The target is archaeal translation initiation factor 1A.

Target sequence: MSRKRRGGGGRRPRQGFNPDEPLRVRTPRRNDGEMFGIIIQMLGFDRVRVRCEDQNIRIGRIPGRMKKRVWMRVGDTVLITPWDFQTDEKCDVVYRYRGNEIDWLEKKGILKVF

Starting antibody Fv, with each chain numbered sequentially: VH: QVQLQESGPGLVKPSETLSLTCTVSGFSVTDYQLHWVRQAPGKGLEWLGVINGLDDTLYNTPFTSRLTISVDTSKNQFSLKLSSVTAADTAVYYCARAHHNIIDHWGQGTLVTVSS VL: EIVLTQSPDFQSVTPKEKVTITCRASQSVNIFFHWYQQKPDQSPKLLIKHVTTLESGIPSRFSGSGSGTDFTLTINSLEAEDAATYYCQQDLNSLRTFGQGTKLEIK

Here is the predicted structure of the unmutated complex.
Amino acid sequence: MSRKRRGGGGRRPRQGFNPDEPLRVRTPRRNDGEMFGIIIQMLGFDRVRVRCEDQNIRIGRIPGRMKKRVWMRVGDTVLITPWDFQTDEKCDVVYRYRGNEIDWLEKKGILKVF
Amino acid sequence: QVQLQESGPGLVKPSETLSLTCTVSGFSVTDYQLHWVRQAPGKGLEWLGVINGLDDTLYNTPFTSRLTISVDTSKNQFSLKLSSVTAADTAVYYCARAHHNIIDHWGQGTLVTVSS
Amino acid sequence: EIVLTQSPDFQSVTPKEKVTITCRASQSVNIFFHWYQQKPDQSPKLLIKHVTTLESGIPSRFSGSGSGTDFTLTINSLEAEDAATYYCQQDLNSLRTFGQGTKLEIK
């Protein structure tokens, strides 16, 4: 099972949006193997098929803490971490991006064409 | 009003390089994916490749050795170079814009004929 | 490569009639499937994105349906201005492909 590193201070990206606050966008921790992906199929049982930035198609696990707070669907852009085992075939889903976050990532060159 | 316009020579000799420029207005090349698609006379559409405003590119597999797509953000333009052309490269060439991967606006197209 | 095969290649149609055009993908493309219209001597125009969603400004007589590998474009009451070639397109993977096109002519 791939391990995710938690941010300092224990804070998570907030679900509520405050227009007076600067946009904060979760970026990939490349040294930890995180990368972008697009959900191409819902598989049931908290699993999704994801086409990833490295062109691998992985089965992604949706962690229990996300499934009640984040609705995912086919077409969503996600952040994934490959597993330590079956690294090209399996991953954990770390984050689901909103449209304005995708726009920001593209303008900054962080989200590349894939 | 979003507009894209192709420009460049309409006649190119075999073995030479086809070179086209797309000039855009109504949006910035830094904000969208920018595509090239071609259409041989009487034939269908063939996707060539994509670039964003930060020079990140993908090319269709048959063209990876011959195709270069580039962007000039200062002129709000992007371009196509296709080397070593043959008669099979005769086509109408379209530039296009995409938002979140979906092509939503097309240029007028320009015919390029490859002939001696 | 994901191959898209349209049917028919061309069709002569009567105004006010219902017209259907099909597109079959060589493998599932899920919702990553779009329709374009190209009128004679014009550039293509986006009609429908993600199988069913009409692009802004497209008349409601156009509709899309299907899933996985089999997709249909429907024109419920054909207008003379709908004489065009229609292309399906997929972007499931990084390589975009188009169907070969379906030409509609008005009788």
């Amino acid at each position: 099972m791939s391990r995710k590193r938690r941010g300092g201070g224990g804070r998570r990206p907030r679900q509520g949006f405050n227009p007076d606050e600067p946009l904060r966008v979760r970026t990939p921790r490349r040294n930890d193997g995180e990368m972008f992906g697009i959900i191409i199929q819902m598989l049931g049982f908290d699993r999704v098929r994801v086409r990833c930035e490295d062109q691998n198609i992985r089965i992604g696990r949706i962690p229990g803490r996300m499934k009640k707070r984040v609705w995912m669907r086919v077409g969503d852009t996600v952040l994934i971490t490959p597993w330590d085992f079956q690294t090209d075939e399996k991953c954990d889903v770390v984050y689901r991006y909103r449209g304005n976050e995708i726009d920001w990532l593209e303008k900054k060159g962080i989200l590349k064409v894939f | 009003q979003v507009q894209l316009q192709e420009s460049g020579p309409g006649l190119v000799k075999p073995s030479e390089t086809l070179s086209l420029t797309c000039t855009v207005s109504g949006f910035s090349v830094t904000d969208y994916q920018l595509h090239w698609v071609r259409q041989a006379p009487g034939k269908g559409l063939e996707w060539l490749g994509v670039i964003n405003g930060l020079d990140d590119t993908l090319y269709n597999t048959p063209f990876t050795s011959r195709l270069t797509i580039s962007v000039d953000t200062s002129k709000n333009q992007f371009s196509l170079k296709l080397s070593s052309v043959t008669a099979a490269d005769t086509a109408v060439y379209y530039c296009a814009r995409a938002h979140h991967n979906i092509i939503d606006h097309w240029g007028q197209g320009t015919l390029v004929t490859v002939s001696s | 490569e994901i191959v898209l095969t349209q049917s028919p290649d061309f069709q002569s149609v009567t105004p006010k009639e219902k017209v259907t055009i099909t597109c079959r993908a060589s493998q599932s493309v899920n919702i990553f499937f779009h329709w374009y219209q190209q009128k004679p001597d014009q550039s293509p125009k986006l009609l429908i994105k993600h199988v069913t969603t009409l692009e802004s400004g497209i008349p409601s007589r156009f509709s899309g349906s299907g899933s996985g590998t089999d997709f249909t474009l429907t024109i419920n009451s054909l207008e003379a201005e709908d004489a065009a070639t229609y292309y399906c397109q997929q972007d499931l993977n990084s390589l975009r492909t188009f169907g070969q096109g379906t030409k509609l002519e008005i009788k």

All structures and outcomes here reflect how a computational model sees the interface, and none comes from an experiment.

## Light L92F

Light L92F is a predicted loss against the starting design, which serves as the first template. The leucine rests against target I40, and its backbone hydrogen-bonds to target R51. With phenylalanine, the binder cannot be placed reliably; the ring may fit poorly beside I40.

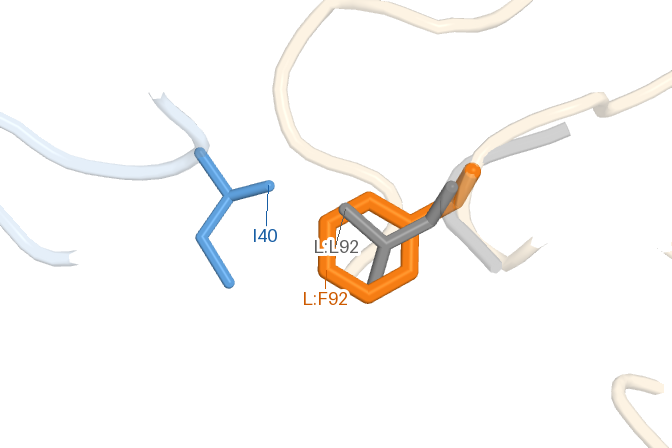
Light L92F beside target I40, with the old side chain gray, the new one orange and the target blue. Dashes in these pictures mark polar contacts in a single prediction; the text goes by what most predictions agree on, which may be fewer bonds.

## Heavy L58V

Heavy L58V underperforms the template in silico. The leucine only grazes target V113 and F114, yet shortening it leaves the binding geometry uncertain. Such faint contacts do not readily explain the loss, and leucine stays.

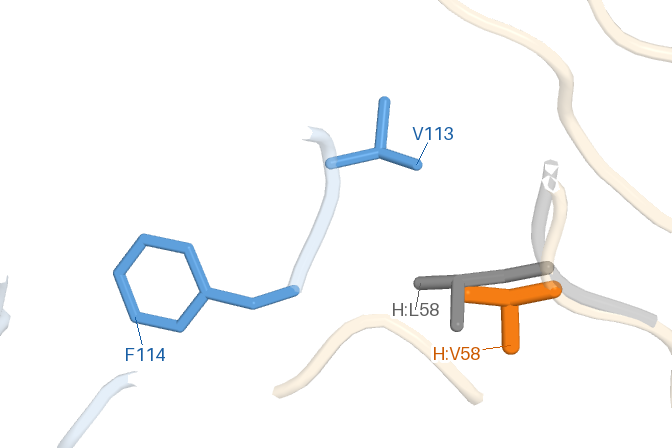
Heavy L58V laid onto the template's pose, near target V113 and F114.

## Heavy L54D

Heavy L54D is predicted to destabilize the complex and is dropped. The leucine lies against target K108 and G109, where a helix ends, while the aspartate design has no dependable pose. A negative charge may be unwelcome near the exposed backbone carbonyls of a helix end.

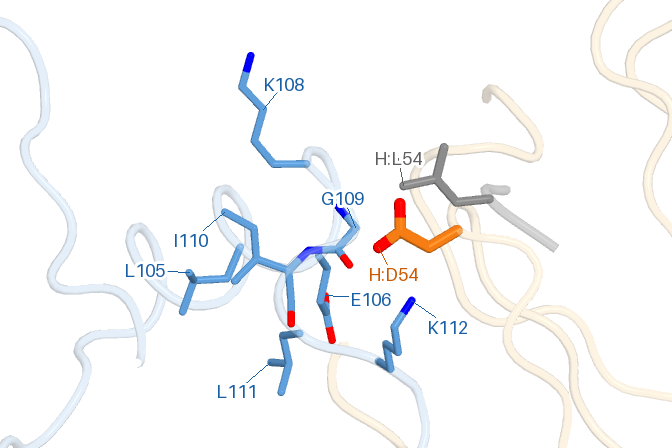
Heavy L54D laid onto the template's pose, with target L105 through K112.

## Light S94T

Light S94T makes no appreciable predicted difference, so the template keeps serine. The serine sits at the fringe of target R51, Q55 and F114. Threonine retains the hydroxyl and hydrogen-bonds to Q55, but an added bond need not bring a net benefit.

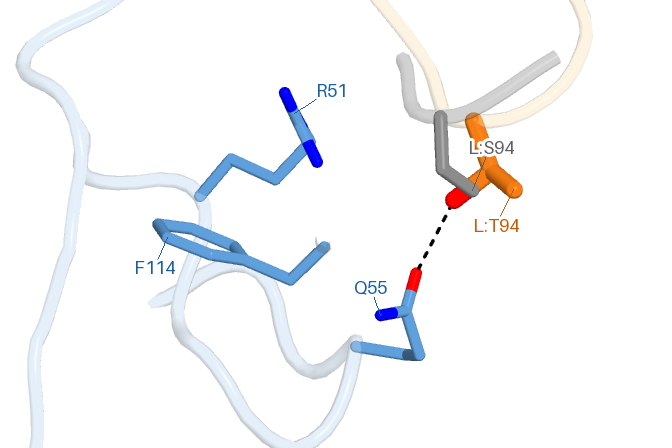
Light S94T among target R51, Q55 and F114.

## Light L92I

Light L92I is a predicted gain and enters the template. Like leucine, isoleucine contacts target I40 and makes a backbone hydrogen bond to target R51. The contacts do not distinguish them, though branching closer to the backbone may give a snugger fit.

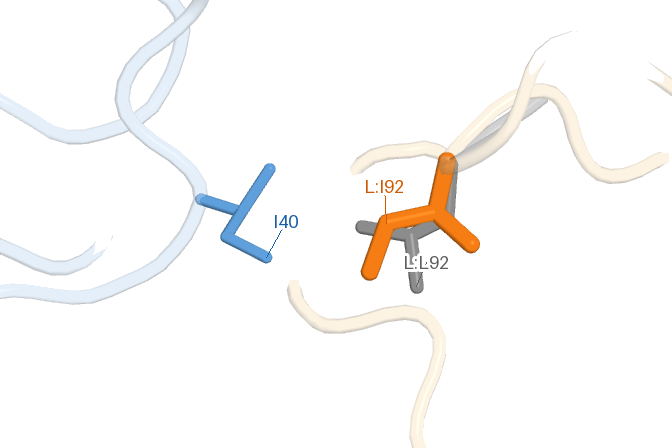
Light L92I next to target I40.

## Heavy D31K

Heavy D31K is expected to hurt and is not kept. The aspartate sits against target K107, pairing opposite charges. With lysine, no convincing arrangement emerges, plausibly because two positive side chains would now face each other.

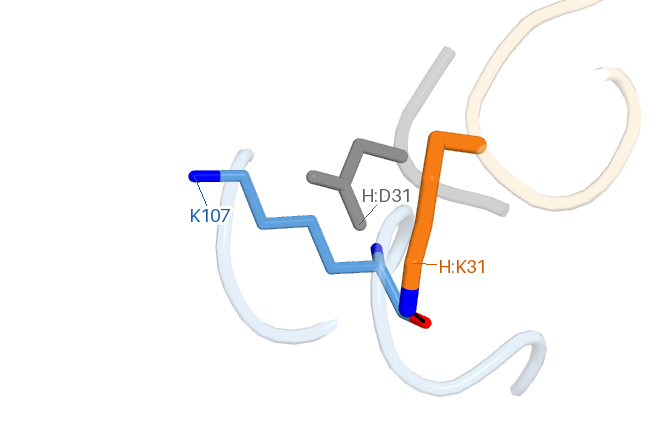
Heavy D31K with target K107.

## Heavy H100S

For heavy H100S, the predicted effect is strongly negative. The histidine covers target G99 and I102 and hydrogen-bonds to target D103, all on a helix. The serine design cannot be positioned with confidence. Serine is probably too short for either job, and histidine stays.

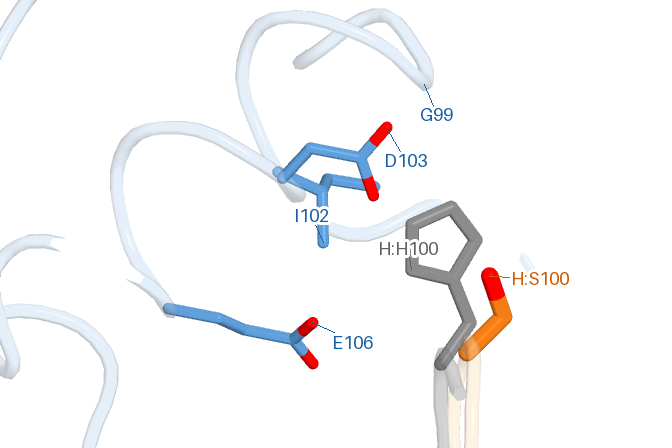
Heavy H100S laid onto the template's pose, with target G99, I102, D103 and E106.

## Heavy D56Q

Heavy D56Q brings a large predicted loss and is set aside. The aspartate nestles against target K112 and V113 and hydrogen-bonds to the V113 backbone. Glutamine leaves the pose unresolved. Its extra length may misalign that bond, and it has no charge to complement K112.

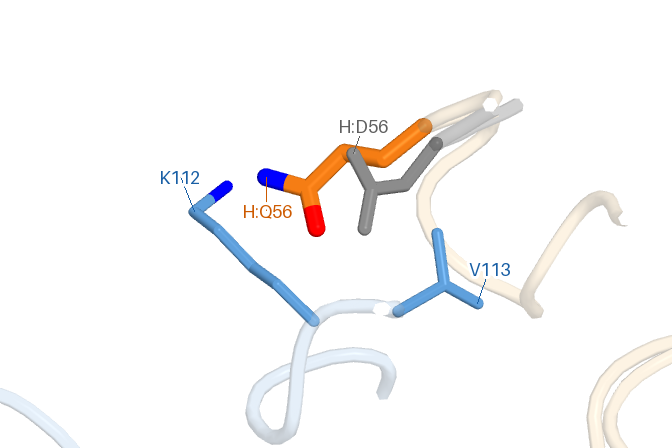
Heavy D56Q laid onto the template's pose, beside target K112 and V113.

## Light N30F

Light N30F underperforms the template by a wide margin in silico. The asparagine hydrogen-bonds to the backbone of target I40, which a phenylalanine side chain cannot do. That, or the added bulk, may be why the design lacks a credible binding mode.

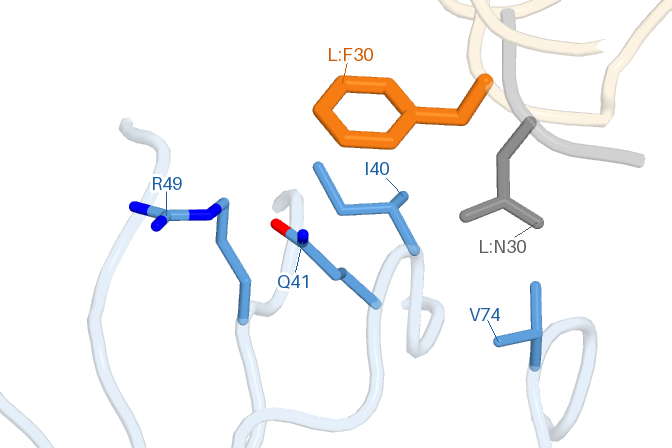
Light N30F among target I40, Q41, R49 and V74.

## Heavy D31E

Heavy D31E is predicted to stabilize the complex and joins light L92I in the template. Glutamate preserves the contact with target K107, perhaps bringing its negative charge within easier reach. Elsewhere, heavy N52 gains a hydrogen bond to the target L111 backbone and a contact with target V113, so part of the benefit may be indirect.

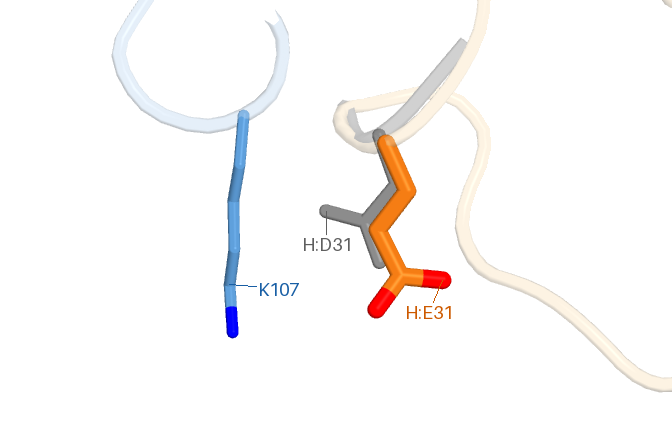
Heavy D31E alongside target K107.

## Heavy N52I

Heavy N52I is expected to hurt badly, so asparagine remains. It bonds to the target L111 backbone while touching target V113, whereas the isoleucine design has no trustworthy pose. Isoleucine offers no polar side-chain group, suggesting that hydrophobic surface cannot replace this bond.

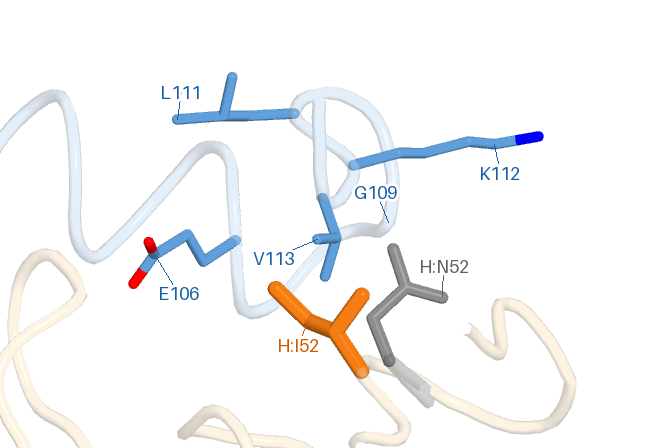
Heavy N52I with target E106, G109, L111, K112 and V113.

## Light N93F

Light N93F outperforms the template in silico and is carried forward. The asparagine hardly reaches target R51, but phenylalanine settles against target I40, R51 and I57. The ring likely covers an underused patch formed by the two isoleucines and the arginine's side chain.

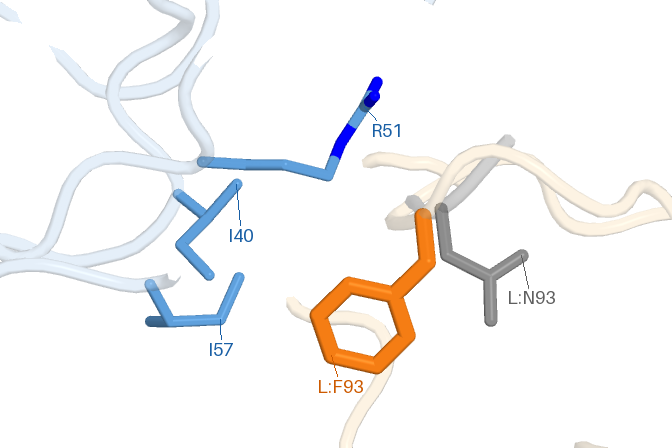
Light N93F with target I40, R51 and I57.

## Light I31Y

A large predicted loss follows from light I31Y, and the template is unchanged. The isoleucine makes a hydrophobic contact with target V74. Tyrosine leaves the binder's placement in doubt, possibly because its long, polar-tipped ring does not fit the same space.

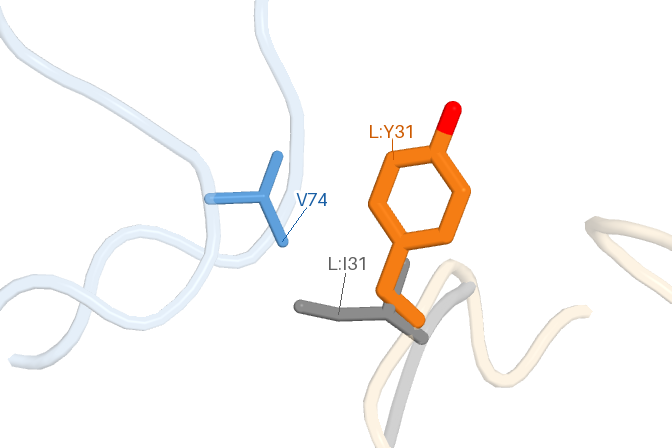
Light I31Y near target V74.

## Light I92M

Light I92M is predicted to destabilize the complex severely and is discarded. Methionine keeps both the contact with target I40 and the backbone bond to target R51. However, light F93 loses contact with R51, and heavy L54 with target G109. The longer, flexible side chain may shift how the whole binder sits.

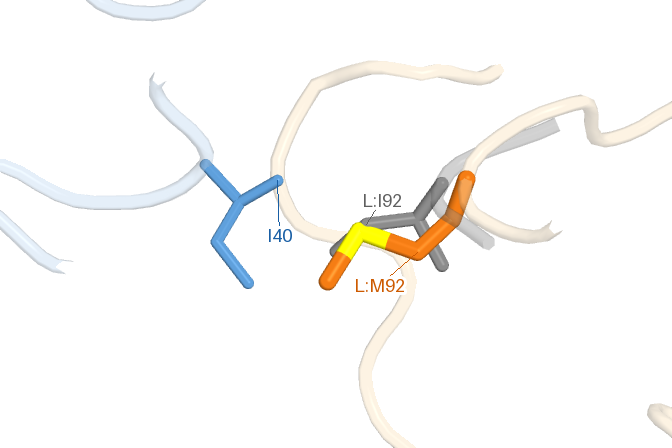
Light I92M beside target I40.

## Light R96W

The predicted effect of light R96W is sharply negative, and arginine stays. It merely brushes target F114, yet with tryptophan no clear pose is found. The contacts do not account for so large a change.

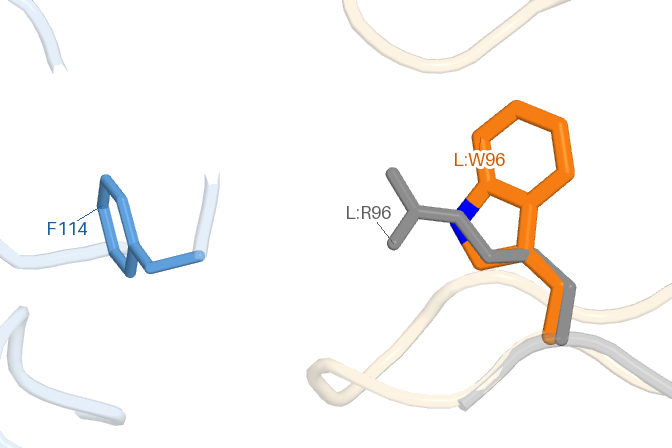
Light R96W laid onto the template's pose, near target F114.

## Heavy L54R

Heavy L54R is expected to help and becomes part of the template. Arginine keeps the leucine's contact with target G109 and adds a hydrogen bond to the target K108 backbone. A positively charged donor likely suits the carbonyls at this helix end, consistent with the predicted loss for aspartate here.

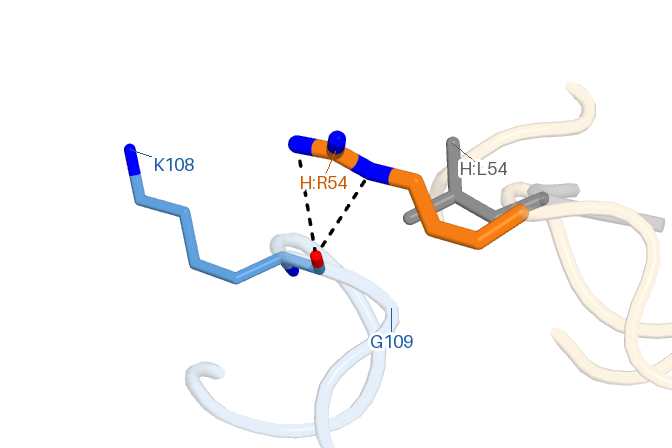
Heavy L54R with target K108 and G109.

## Heavy Q33L

Heavy Q33L underperforms in silico and is not adopted. The glutamine leans on target V113, which leucine only skims, and heavy L58 also loses its contact with target F114. Leucine is more hydrophobic but appears to lack the necessary reach or shape.

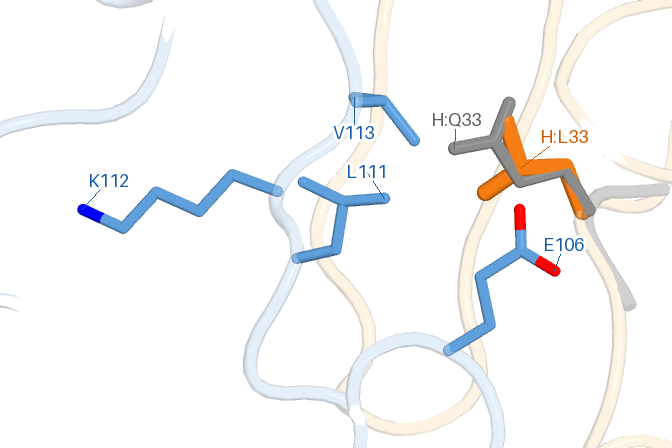
Heavy Q33L among target E106, L111, K112 and V113.

## Light I92W

Light I92W is a large predicted loss. Isoleucine provides the contact with target I40 and the backbone bond to target R51, while tryptophan yields no reliable complex. Together with phenylalanine and methionine, this points to a site suited to a compact, branched aliphatic side chain.

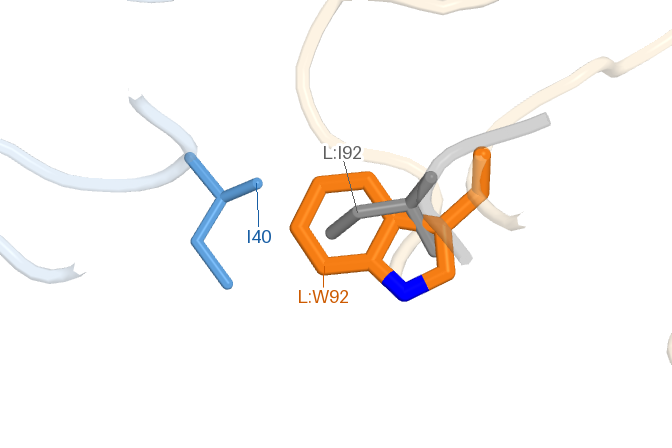
Light I92W next to target I40.

## The resulting design

The best design in the series carries heavy D31E/L54R and light L92I/N93F, and it far outperforms the starting design in silico.

Final sequence: VH: QVQLQESGPGLVKPSETLSLTCTVSGFSVTEYQLHWVRQAPGKGLEWLGVINGRDDTLYNTPFTSRLTISVDTSKNQFSLKLSSVTAADTAVYYCARAHHNIIDHWGQGTLVTVSS VL: EIVLTQSPDFQSVTPKEKVTITCRASQSVNIFFHWYQQKPDQSPKLLIKHVTTLESGIPSRFSGSGSGTDFTLTINSLEAEDAATYYCQQDIFSLRTFGQGTKLEIK

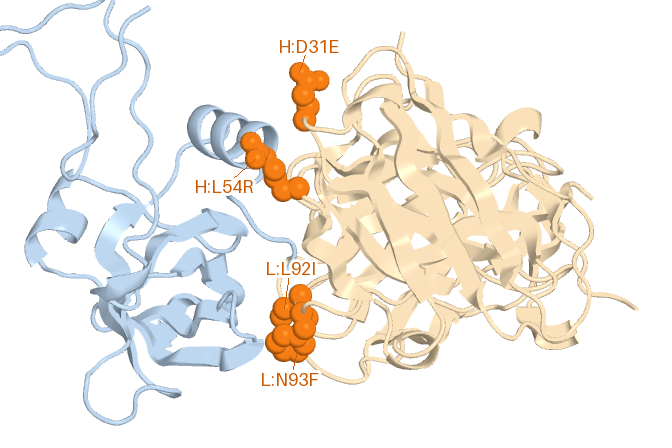
The final complex, with the target pale blue, the binder pale orange and the side chains that differ from the start as orange spheres.

## What this target wants from a binder

On the light chain, the predictions favor closely fitted hydrophobic side chains over the target's strands and a neighboring loop. Light I92 meets target I40, light F93 covers target R51 and I57, and light I31 meets target V74. Light F32, which is never varied, spans target I38, I40, V74 and G75. Among these, light N30 supplies a small polar group for the target I40 backbone.

On the heavy chain, they favor polar complementarity. Along the target helix, that means histidine at heavy 100 for target D103, glutamate at heavy 31 beside target K107, and arginine at heavy 54 for the target K108 backbone. At the target's tail, the short heavy N52 and D56 bond to the backbone of target L111 and V113, while heavy Q33 and L58 contact target V113 and F114, respectively.

The predictions disfavor removing these hydrogen-bonding groups, lengthening heavy D56 to glutamine, shortening heavy Q33 or L58, and placing a positive charge at heavy 31 or a negative one at heavy 54. They also argue against methionine at light 92 and the aromatic rings tried at light 30, 31, 92 and 96. Of the positions where a ring is introduced, only light 93 shows a predicted gain.